Reworking a minibinder against a group II intron maturase domain

The starting design is a helical minibinder of 65 residues that lays its third helix across a mostly helical face of its target, with its first helix touching alongside. The target is a group II intron maturase-specific domain-containing protein from Burkholderiaceae, possibly represented here by just one domain. All structures and binding effects below are computed predictions, not measurements.

Target sequence: MRIASESLQRLTARVKTLLRQGRGRSMAHTIDTLNPVLRGWANYFRFTQGKRALEELDGWLRRRLRCLLWRQAKHRQGRTTMLRRQGLPGGRAWRSAHNGQGPWWNAGARHMVDAFPKRYFDRQGLVSLLDNPAAPPAFLMNRRMRNRTYGCVGGLRG

Starting design: MRSRFSDAFFAMLRILAALFRRNGNYESEYRRIERRLSPAEAAFFRAMLDLQLDAFEEDRRDRRR

Structure prediction before any mutation:
Amino acid sequence: MRIASESLQRLTARVKTLLRQGRGRSMAHTIDTLNPVLRGWANYFRFTQGKRALEELDGWLRRRLRCLLWRQAKHRQGRTTMLRRQGLPGGRAWRSAHNGQGPWWNAGARHMVDAFPKRYFDRQGLVSLLDNPAAPPAFLMNRRMRNRTYGCVGGLRG
Amino acid sequence: MRSRFSDAFFAMLRILAALFRRNGNYESEYRRIERRLSPAEAAFFRAMLDLQLDAFEEDRRDRRR
């Protein structure tokens, strides 16, 4: 109803604003910025939305983040390098980076989903609206230091 | 358990996104889908559809580069 539509518009507008205000920062930093917003909305949405709707929102979030990764790679050569580092064969990486489509199209395309699957974002700590019911607001929790030897730094390997 | 709304919702979003990409005309198909949804379902469906259409429009502006 009105509440669901207005709440969704507020969430997605907030996410878009935070992603635009990013300054080419790492994926880990971007996720840290998003997570307090996502935690706040997760509590609200679980009482008003079904499981599959939340799954769709989670997918939209991942696609927006892949869109950011595509833009941060800037041009065809950088995008080819990014895809190769994420495990795509060099020829496929080149063809994918030169397909002439925009960032949103590419963010949903097979090459970007293969390069940056759900588990990539999960390992970076992205809060899921589906899987992570409300937690106390971030300002009430002590930040935990996390020393990880694998995959905790955002962005491409390099 | 999986709900009937979720399955129909995903299918309908994919259909409308495909129609928009092909010719930009989705209105008659959207109205057929909307009539089968509750008001809450229709509001959420419309919001998610608008996100897709806005994002494809961003691509149109960016593809000039």
């Amino acid at each position: 109803m009105r509440i669901a539509s207005e709440s969704l518009q507020r969430l997605t507008a907030r996410v878009k604003t935070l992603l635009r205000q990013g300054r080419g920062r790492s994926m880990a930093h971007t996720i840290d910025t998003l997570n307090p917003v996502l935690r706040g909305w997760a509590n609200y949405f679980r009482f008003t939305q079904g499981k599959r709707a939340l799954e769709e929102l989670d997918g939209w979030l991942r696609r927006r983040l892949r869109c950011l990764l595509w833009r941060q790679a800037k041009h065809r050569q950088g995008r080819t390098t990014m895809l190769r580092r994420q495990g795509l064969p060099g020829g496929r990486a080149w063809r994918s980076a030169h397909n002439g489509q925009g960032p949103w199209w590419n963010a949903g395309a097979r090459h970007m989903v293969d390069a940056f699957p759900k588990r990539y974002f999960d390992r970076q700590g992205l809060v899921s609206l589906l899987d992570n019911p409300a937690a106390p607001p971030a300002f009430l929790m002590n930040r935990r230091m996390r020393n990880r030897t694998y995959g905790c730094v955002g962005g491409l390997r390099g | 358990m999986r709900s009937r709304f979720s399955d129909a919702f995903f299918a309908m979003l994919r259909i409308l996104a495909a129609l928009f990409r092909r010719n930009g005309n989705y209105e008659s198909e959207y109205r057929r889908i909307e009539r089968r949804l509750s008001p809450a379902e229709a509001a959420f469906f419309r919001a998610m559809l608008d996100l897709q259409l806005d994002a494809f429009e961003e691509d149109r502006r960016d593809r000039r580069r």

Along the binder's third helix, F44, A47, M48 and L51 cover a patch that includes target L8, T12, A53, L57 and W60. Farther on, binder Q52, A55, F56 and D59 gather around target W104, and binder E58 and D62 pair with target arginines. From the first helix, binder F10 rests against target R52 and E56. Every substitution is in the binder, and each variant is compared with the baseline, the best design so far.

What does R2->N/Q52->V do to the starting design? Computed binding goes down sharply. Binder R2 sits near the like charge of target R52, which asparagine should relieve, but binder Q52 makes a hydrogen bond to target W104 that a valine side chain cannot. The variant has no reliable placement on the target, so the cause stays uncertain and the baseline stands.

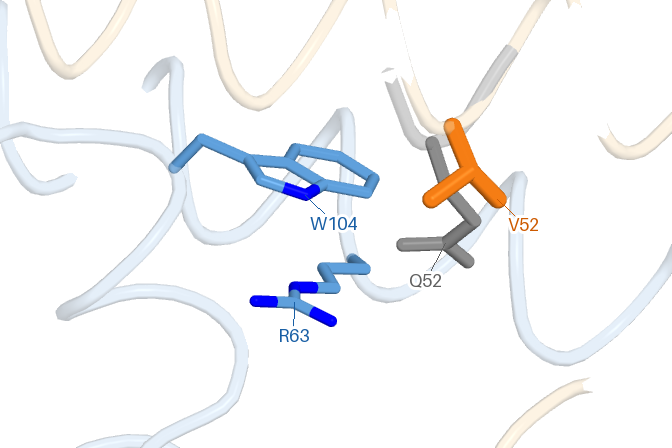
Q52->V near target R63 and W104, with the variant overlaid on the earlier pose, the old side chain in gray, the new one in orange and target residues in blue. Each close-up shows one of several predicted models, with close polar atoms joined by dashes; the description keeps to bonds found in a majority of the models.

How does R2->I/F56->K fare? It ranks lower and is dropped. Binder I2 removes the like-charge pairing but only grazes target F47. The ring of binder F56, which lies against target W104, gives way to a lysine that hardly reaches it, and the binder shifts. A charge may suit this spot poorly, though either substitution could be responsible.

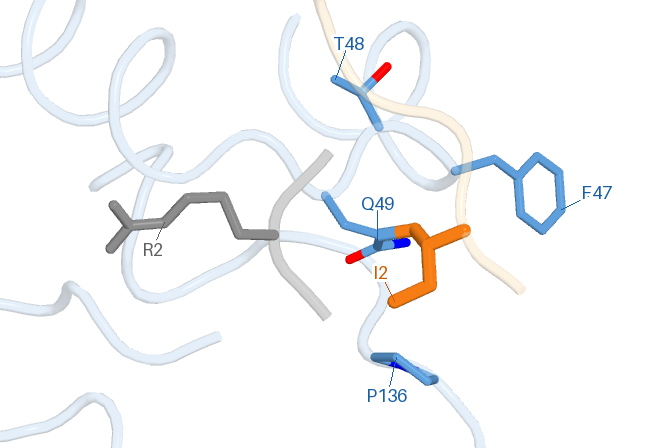
R2->I with target F47, T48, Q49 and P136, the old binder overlaid on the new pose.

What follows from removing a methyl group with A55->G? The calculation favors it, and it becomes the baseline. Alanine rests against target W104, whereas glycine only brushes W104 and R64. The binder shifts and gives up some contacts, including the salt bridge from its E58 to target R71. The contacts do not explain the gain; perhaps the missing side chain lets the helix settle more comfortably.

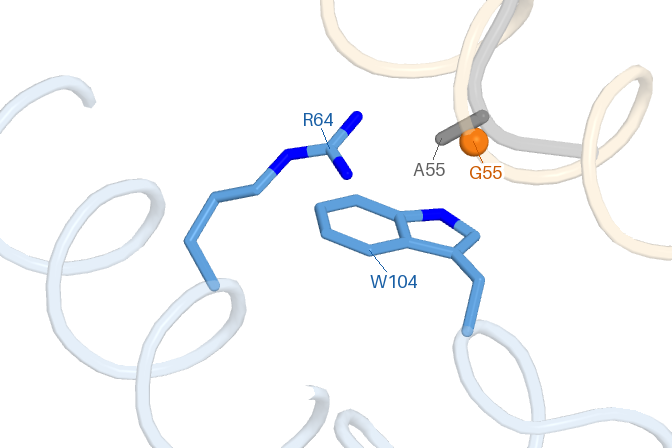
A55->G beside target R64 and W104.

With glycine in place, what about A47->F/F56->I? The pair is predicted to boost binding, and both are carried forward. Binder A47 reaches only target L8, while phenylalanine spreads over L8, Q9, T12 and L57. Binder I56 keeps just a light touch on target W104, and in the shifted pose binder E58 regains target R71. Fuller coverage of a largely nonpolar patch is a plausible reason, but neither substitution is tested alone here.

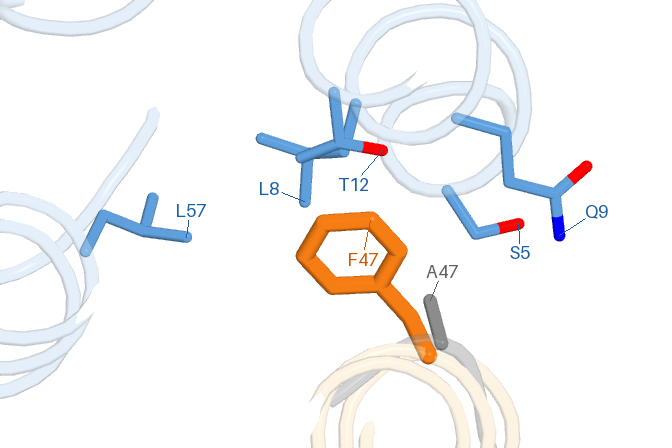
A47->F among target S5, L8, Q9, T12 and L57.

Where does F44->L/D59->S land? Far below the baseline in the ranking. Leucine keeps target A53 but loses L8. Binder D59 nestles against target G102 and W104 and hydrogen-bonds to the backbone of W104 and W105, whereas serine scarcely meets W104, and the pose moves. A carboxylate is well suited to accepting bonds from backbone NH groups, so its loss is a likely cost.

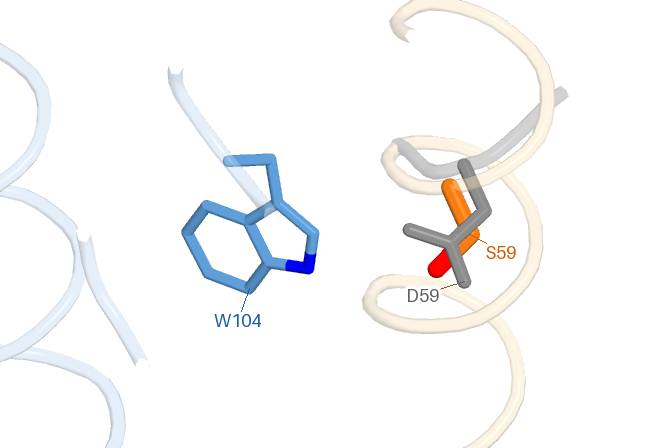
D59->S beside target W104, the old binder overlaid on the new pose.

What happens with D54->Y/D59->I? This variant is expected to be a much weaker binder. Binder D54 forms salt bridges with target K16 and R64; tyrosine instead lies against W60, R64 and W104 and hydrogen-bonds to R64. Binder I59 touches target W104 and W105 but cannot bond to their backbone through its side chain. The binder shifts, and the added packing apparently fails to replace what the two acids provide.

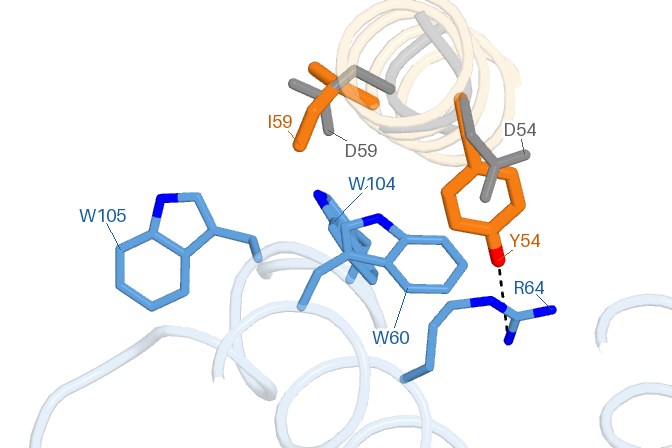
D54->Y/D59->I with target W60, R64, W104 and W105, the old binder overlaid on the new pose.

How does A43->R/M48->F compare? Computed binding goes up, and both substitutions join the baseline. Binder A43 has no lasting contact, and arginine only skims target M1 and S5. Binder F48 keeps the methionine's contacts with target E56 and L57 and adds A53. The rigid ring may fill this space better, although its share of the gain cannot be separated from the arginine's.

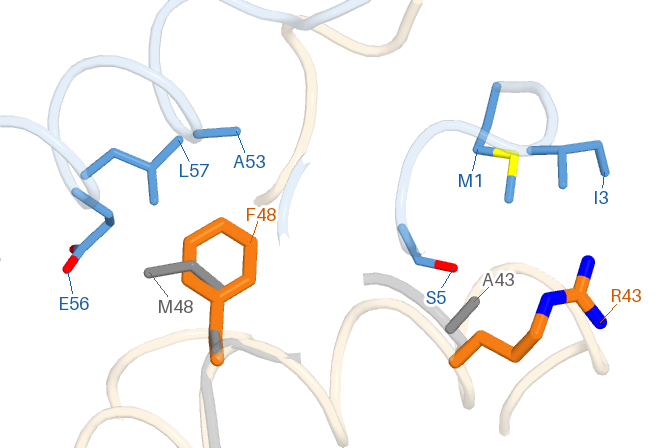
A43->R/M48->F with target M1, I3, S5, A53, E56 and L57.

What comes of F5->S/R21->A? The ranking hardly moves, and the baseline is kept. Binder F5 loses a glancing contact with target R52, and binder R21 loses its packing against target W105, while binder S6 comes to rest on R52. Neither original side chain seems essential.

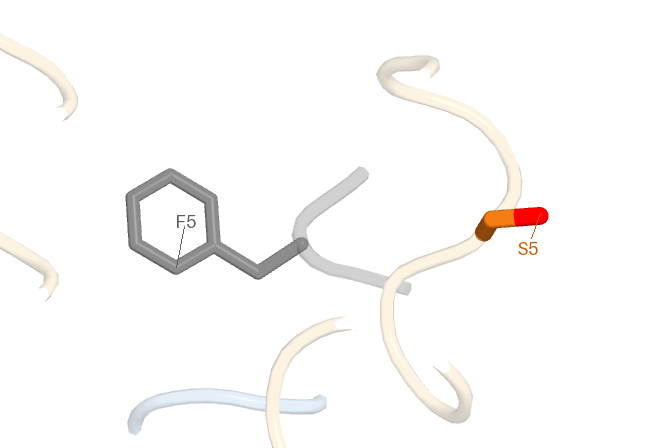
F5->S, with the old binder overlaid on the new pose and no target residue close enough to draw.

And R36->H, in the second helix? Predicted binding stays about level, so it is not adopted. Neither arginine nor histidine holds a contact with the target here, which probably explains the indifference.

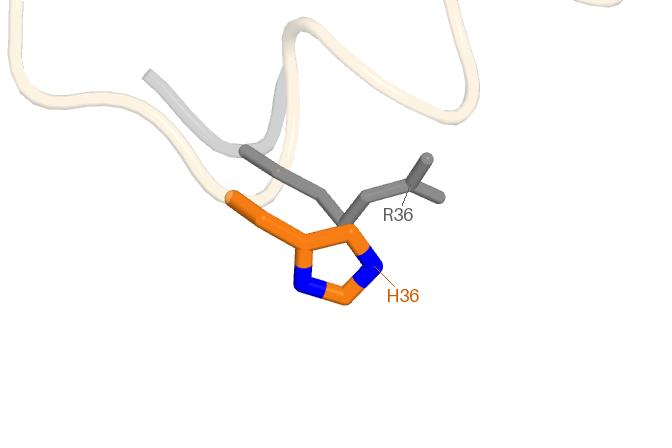
R36->H, with no target residue near enough to be shown.

What is the effect of F5->D/D59->G? The calculation strongly disfavors it. Binder position 5 loses its faint touch on target R52, a loss already tolerated with serine. Binder G59 gives up the hydrogen bonds to the backbone of target W104 and W105, and new polar contacts elsewhere do not compensate. Three different replacements of D59 now accompany large drops, which points to the aspartate even though none is tested alone.

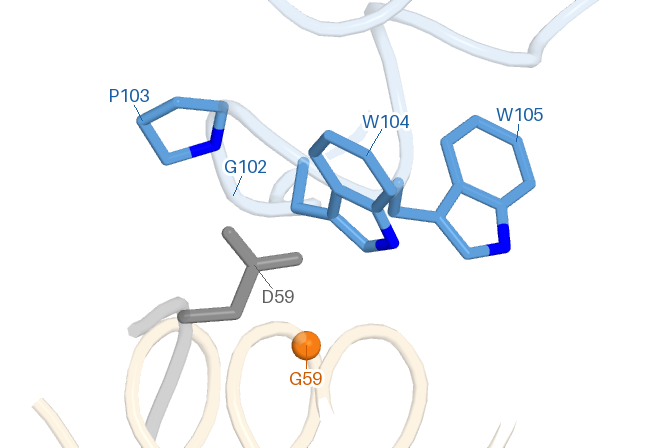
D59->G beside target G102, P103, W104 and W105.

Which way does M1->F/F47->Y go? Neither way: it ranks about even and is left aside. Binder Y47 retains the phenylalanine's packing and adds hydrogen bonds to target T12 and the backbone of L8. Binder M1 lies against target M1, T48 and Q49, whereas F1 merely grazes target G50. The new bonds may only repay the cost of taking a hydroxyl out of water, or the two substitutions may cancel.

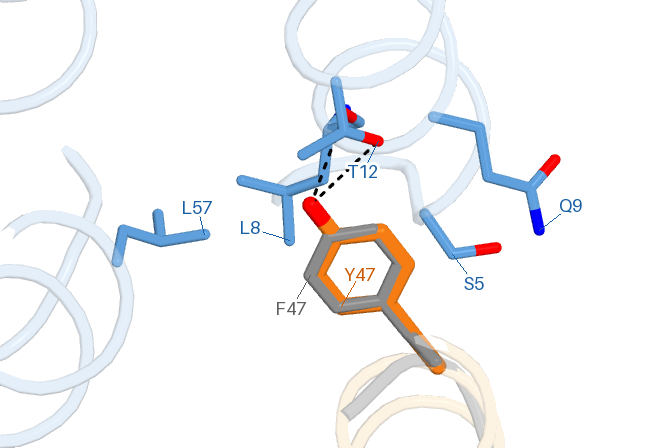
F47->Y among target S5, L8, Q9, T12 and L57.

What does the calculation make of R2->M/F44->N? It shows no real preference, and the baseline stays. Binder position 2 has no steady partner in this pose with either side chain. Binder F44 covers target A4 and L8, while asparagine just brushes S5, suggesting that this packing is dispensable.

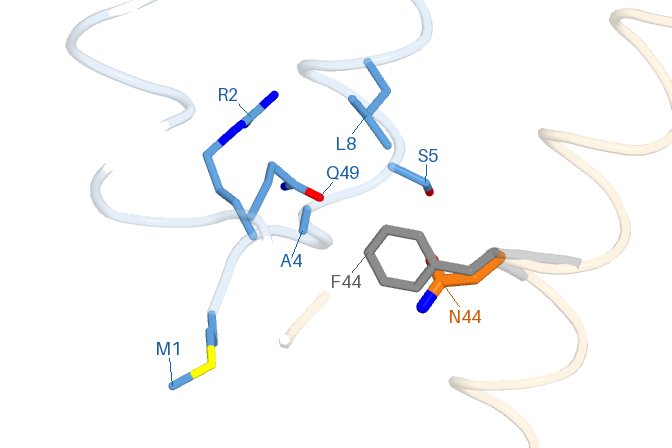
F44->N with target M1, R2, A4, S5, L8 and Q49.

How does F44->L behave on its own? Computed binding is essentially unchanged, and phenylalanine stays. Leucine makes only light contact with target L8 and Q49, and the salt bridge from binder R14 to target E56 disappears. Although the baseline has changed since F44->L/D59->S, this tolerance further implicates D59->S in that drop.

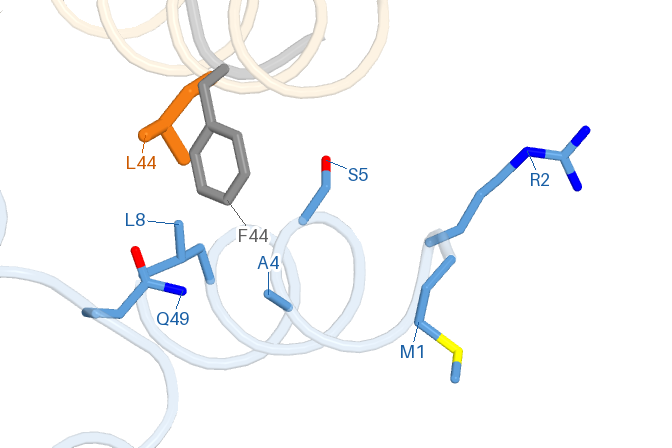
F44->L with target M1, R2, A4, S5, L8 and Q49.

What about R14->V/G55->W? It is predicted to diminish binding greatly. Valine cannot keep the salt bridge from binder R14 to target E56, though it also removes a like charge near target R52. Tryptophan puts the largest side chain where glycine already brushes target R64 and W104. Crowding would fit the earlier preference for glycine over alanine, but no trustworthy pose is available to confirm it.

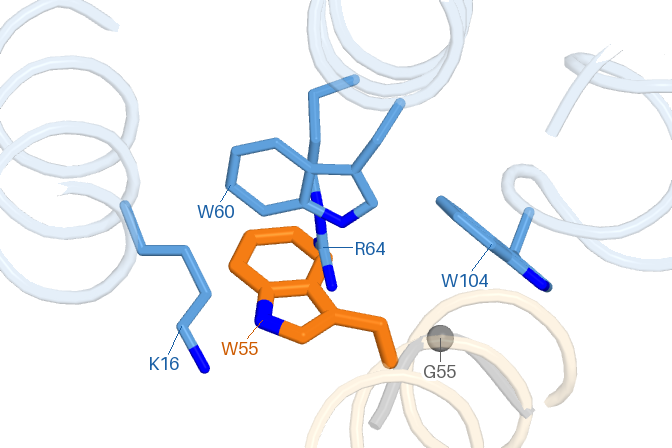
G55->W with target K16, W60, R64 and W104, the variant overlaid on the earlier pose.

What if F47->A restores the original alanine? The variant ranks about the same, and the baseline keeps F47. Contact shrinks from target L8, Q9, T12 and L57 to L8 alone, while binder F48 picks up target L8 and binder F44 picks up target S5. These neighbors may compensate, and the result cautions against crediting the earlier gain to F47 alone.

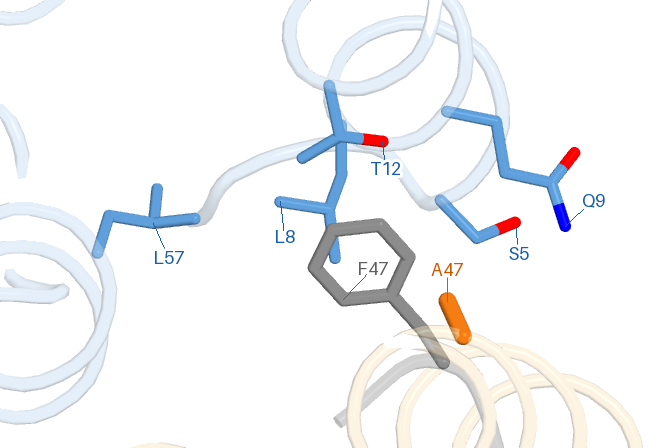
F47->A among target S5, L8, Q9, T12 and L57.

How does F10->Y/D62->E turn out? It is expected to bind about as well as the baseline and is not carried forward. Binder Y10 lies against target R52 and E56 just as phenylalanine does. Binder E62 preserves the salt bridge to target R71 and adds contact with P103. Both substitutions conserve the local chemistry, which probably accounts for the result.

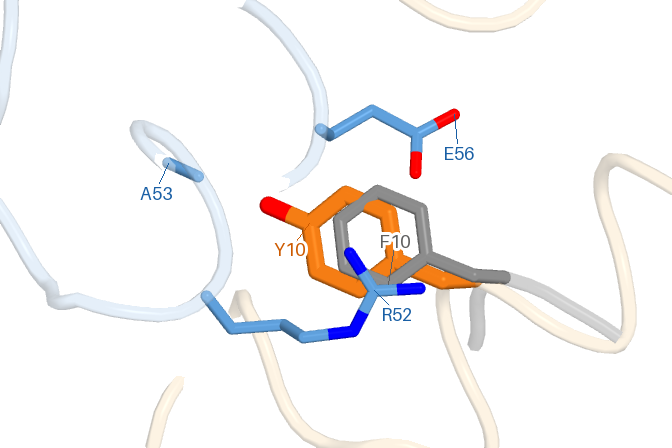
F10->Y beside target R52, A53 and E56.

The best design overall carries A43->R/A47->F/M48->F/A55->G/F56->I. It ranks far higher than the start, and its interface is predicted with confidence.

Final design: MRSRFSDAFFAMLRILAALFRRNGNYESEYRRIERRLSPAEARFFRFFLDLQLDGIEEDRRDRRR

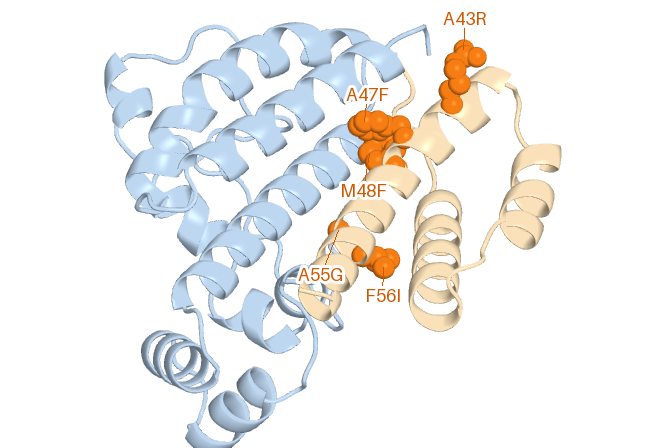
The whole final complex, with the target in pale blue, the binder in pale orange and the side chains that differ from the start as orange spheres.

Against this target, the predictions favor a helix that is nonpolar along one stretch and acidic along the next. The clearest preference is for aspartate at binder position 59, bonded to the backbone of target W104 and W105. Nearby, binder D54, E58 and D62 pair with target K16, R64 and R71, respectively, and glutamate also serves at 62. Glycine is favored at binder position 55, and Q52, which ends up hydrogen-bonded to target R63, seems worth keeping polar.

In the nonpolar stretch, the favored design sets binder F48 against target A53, E56 and L57, and binder L51 against target T12 and W60, with an aromatic ring at binder position 10 over target R52 and E56. Binder positions 44 and 47 add coverage, but each tolerates a smaller residue. The predictions argue against replacing binder D59 or adding bulk at 55 and, less certainly, against valine at 52, tyrosine at 54 or lysine at 56.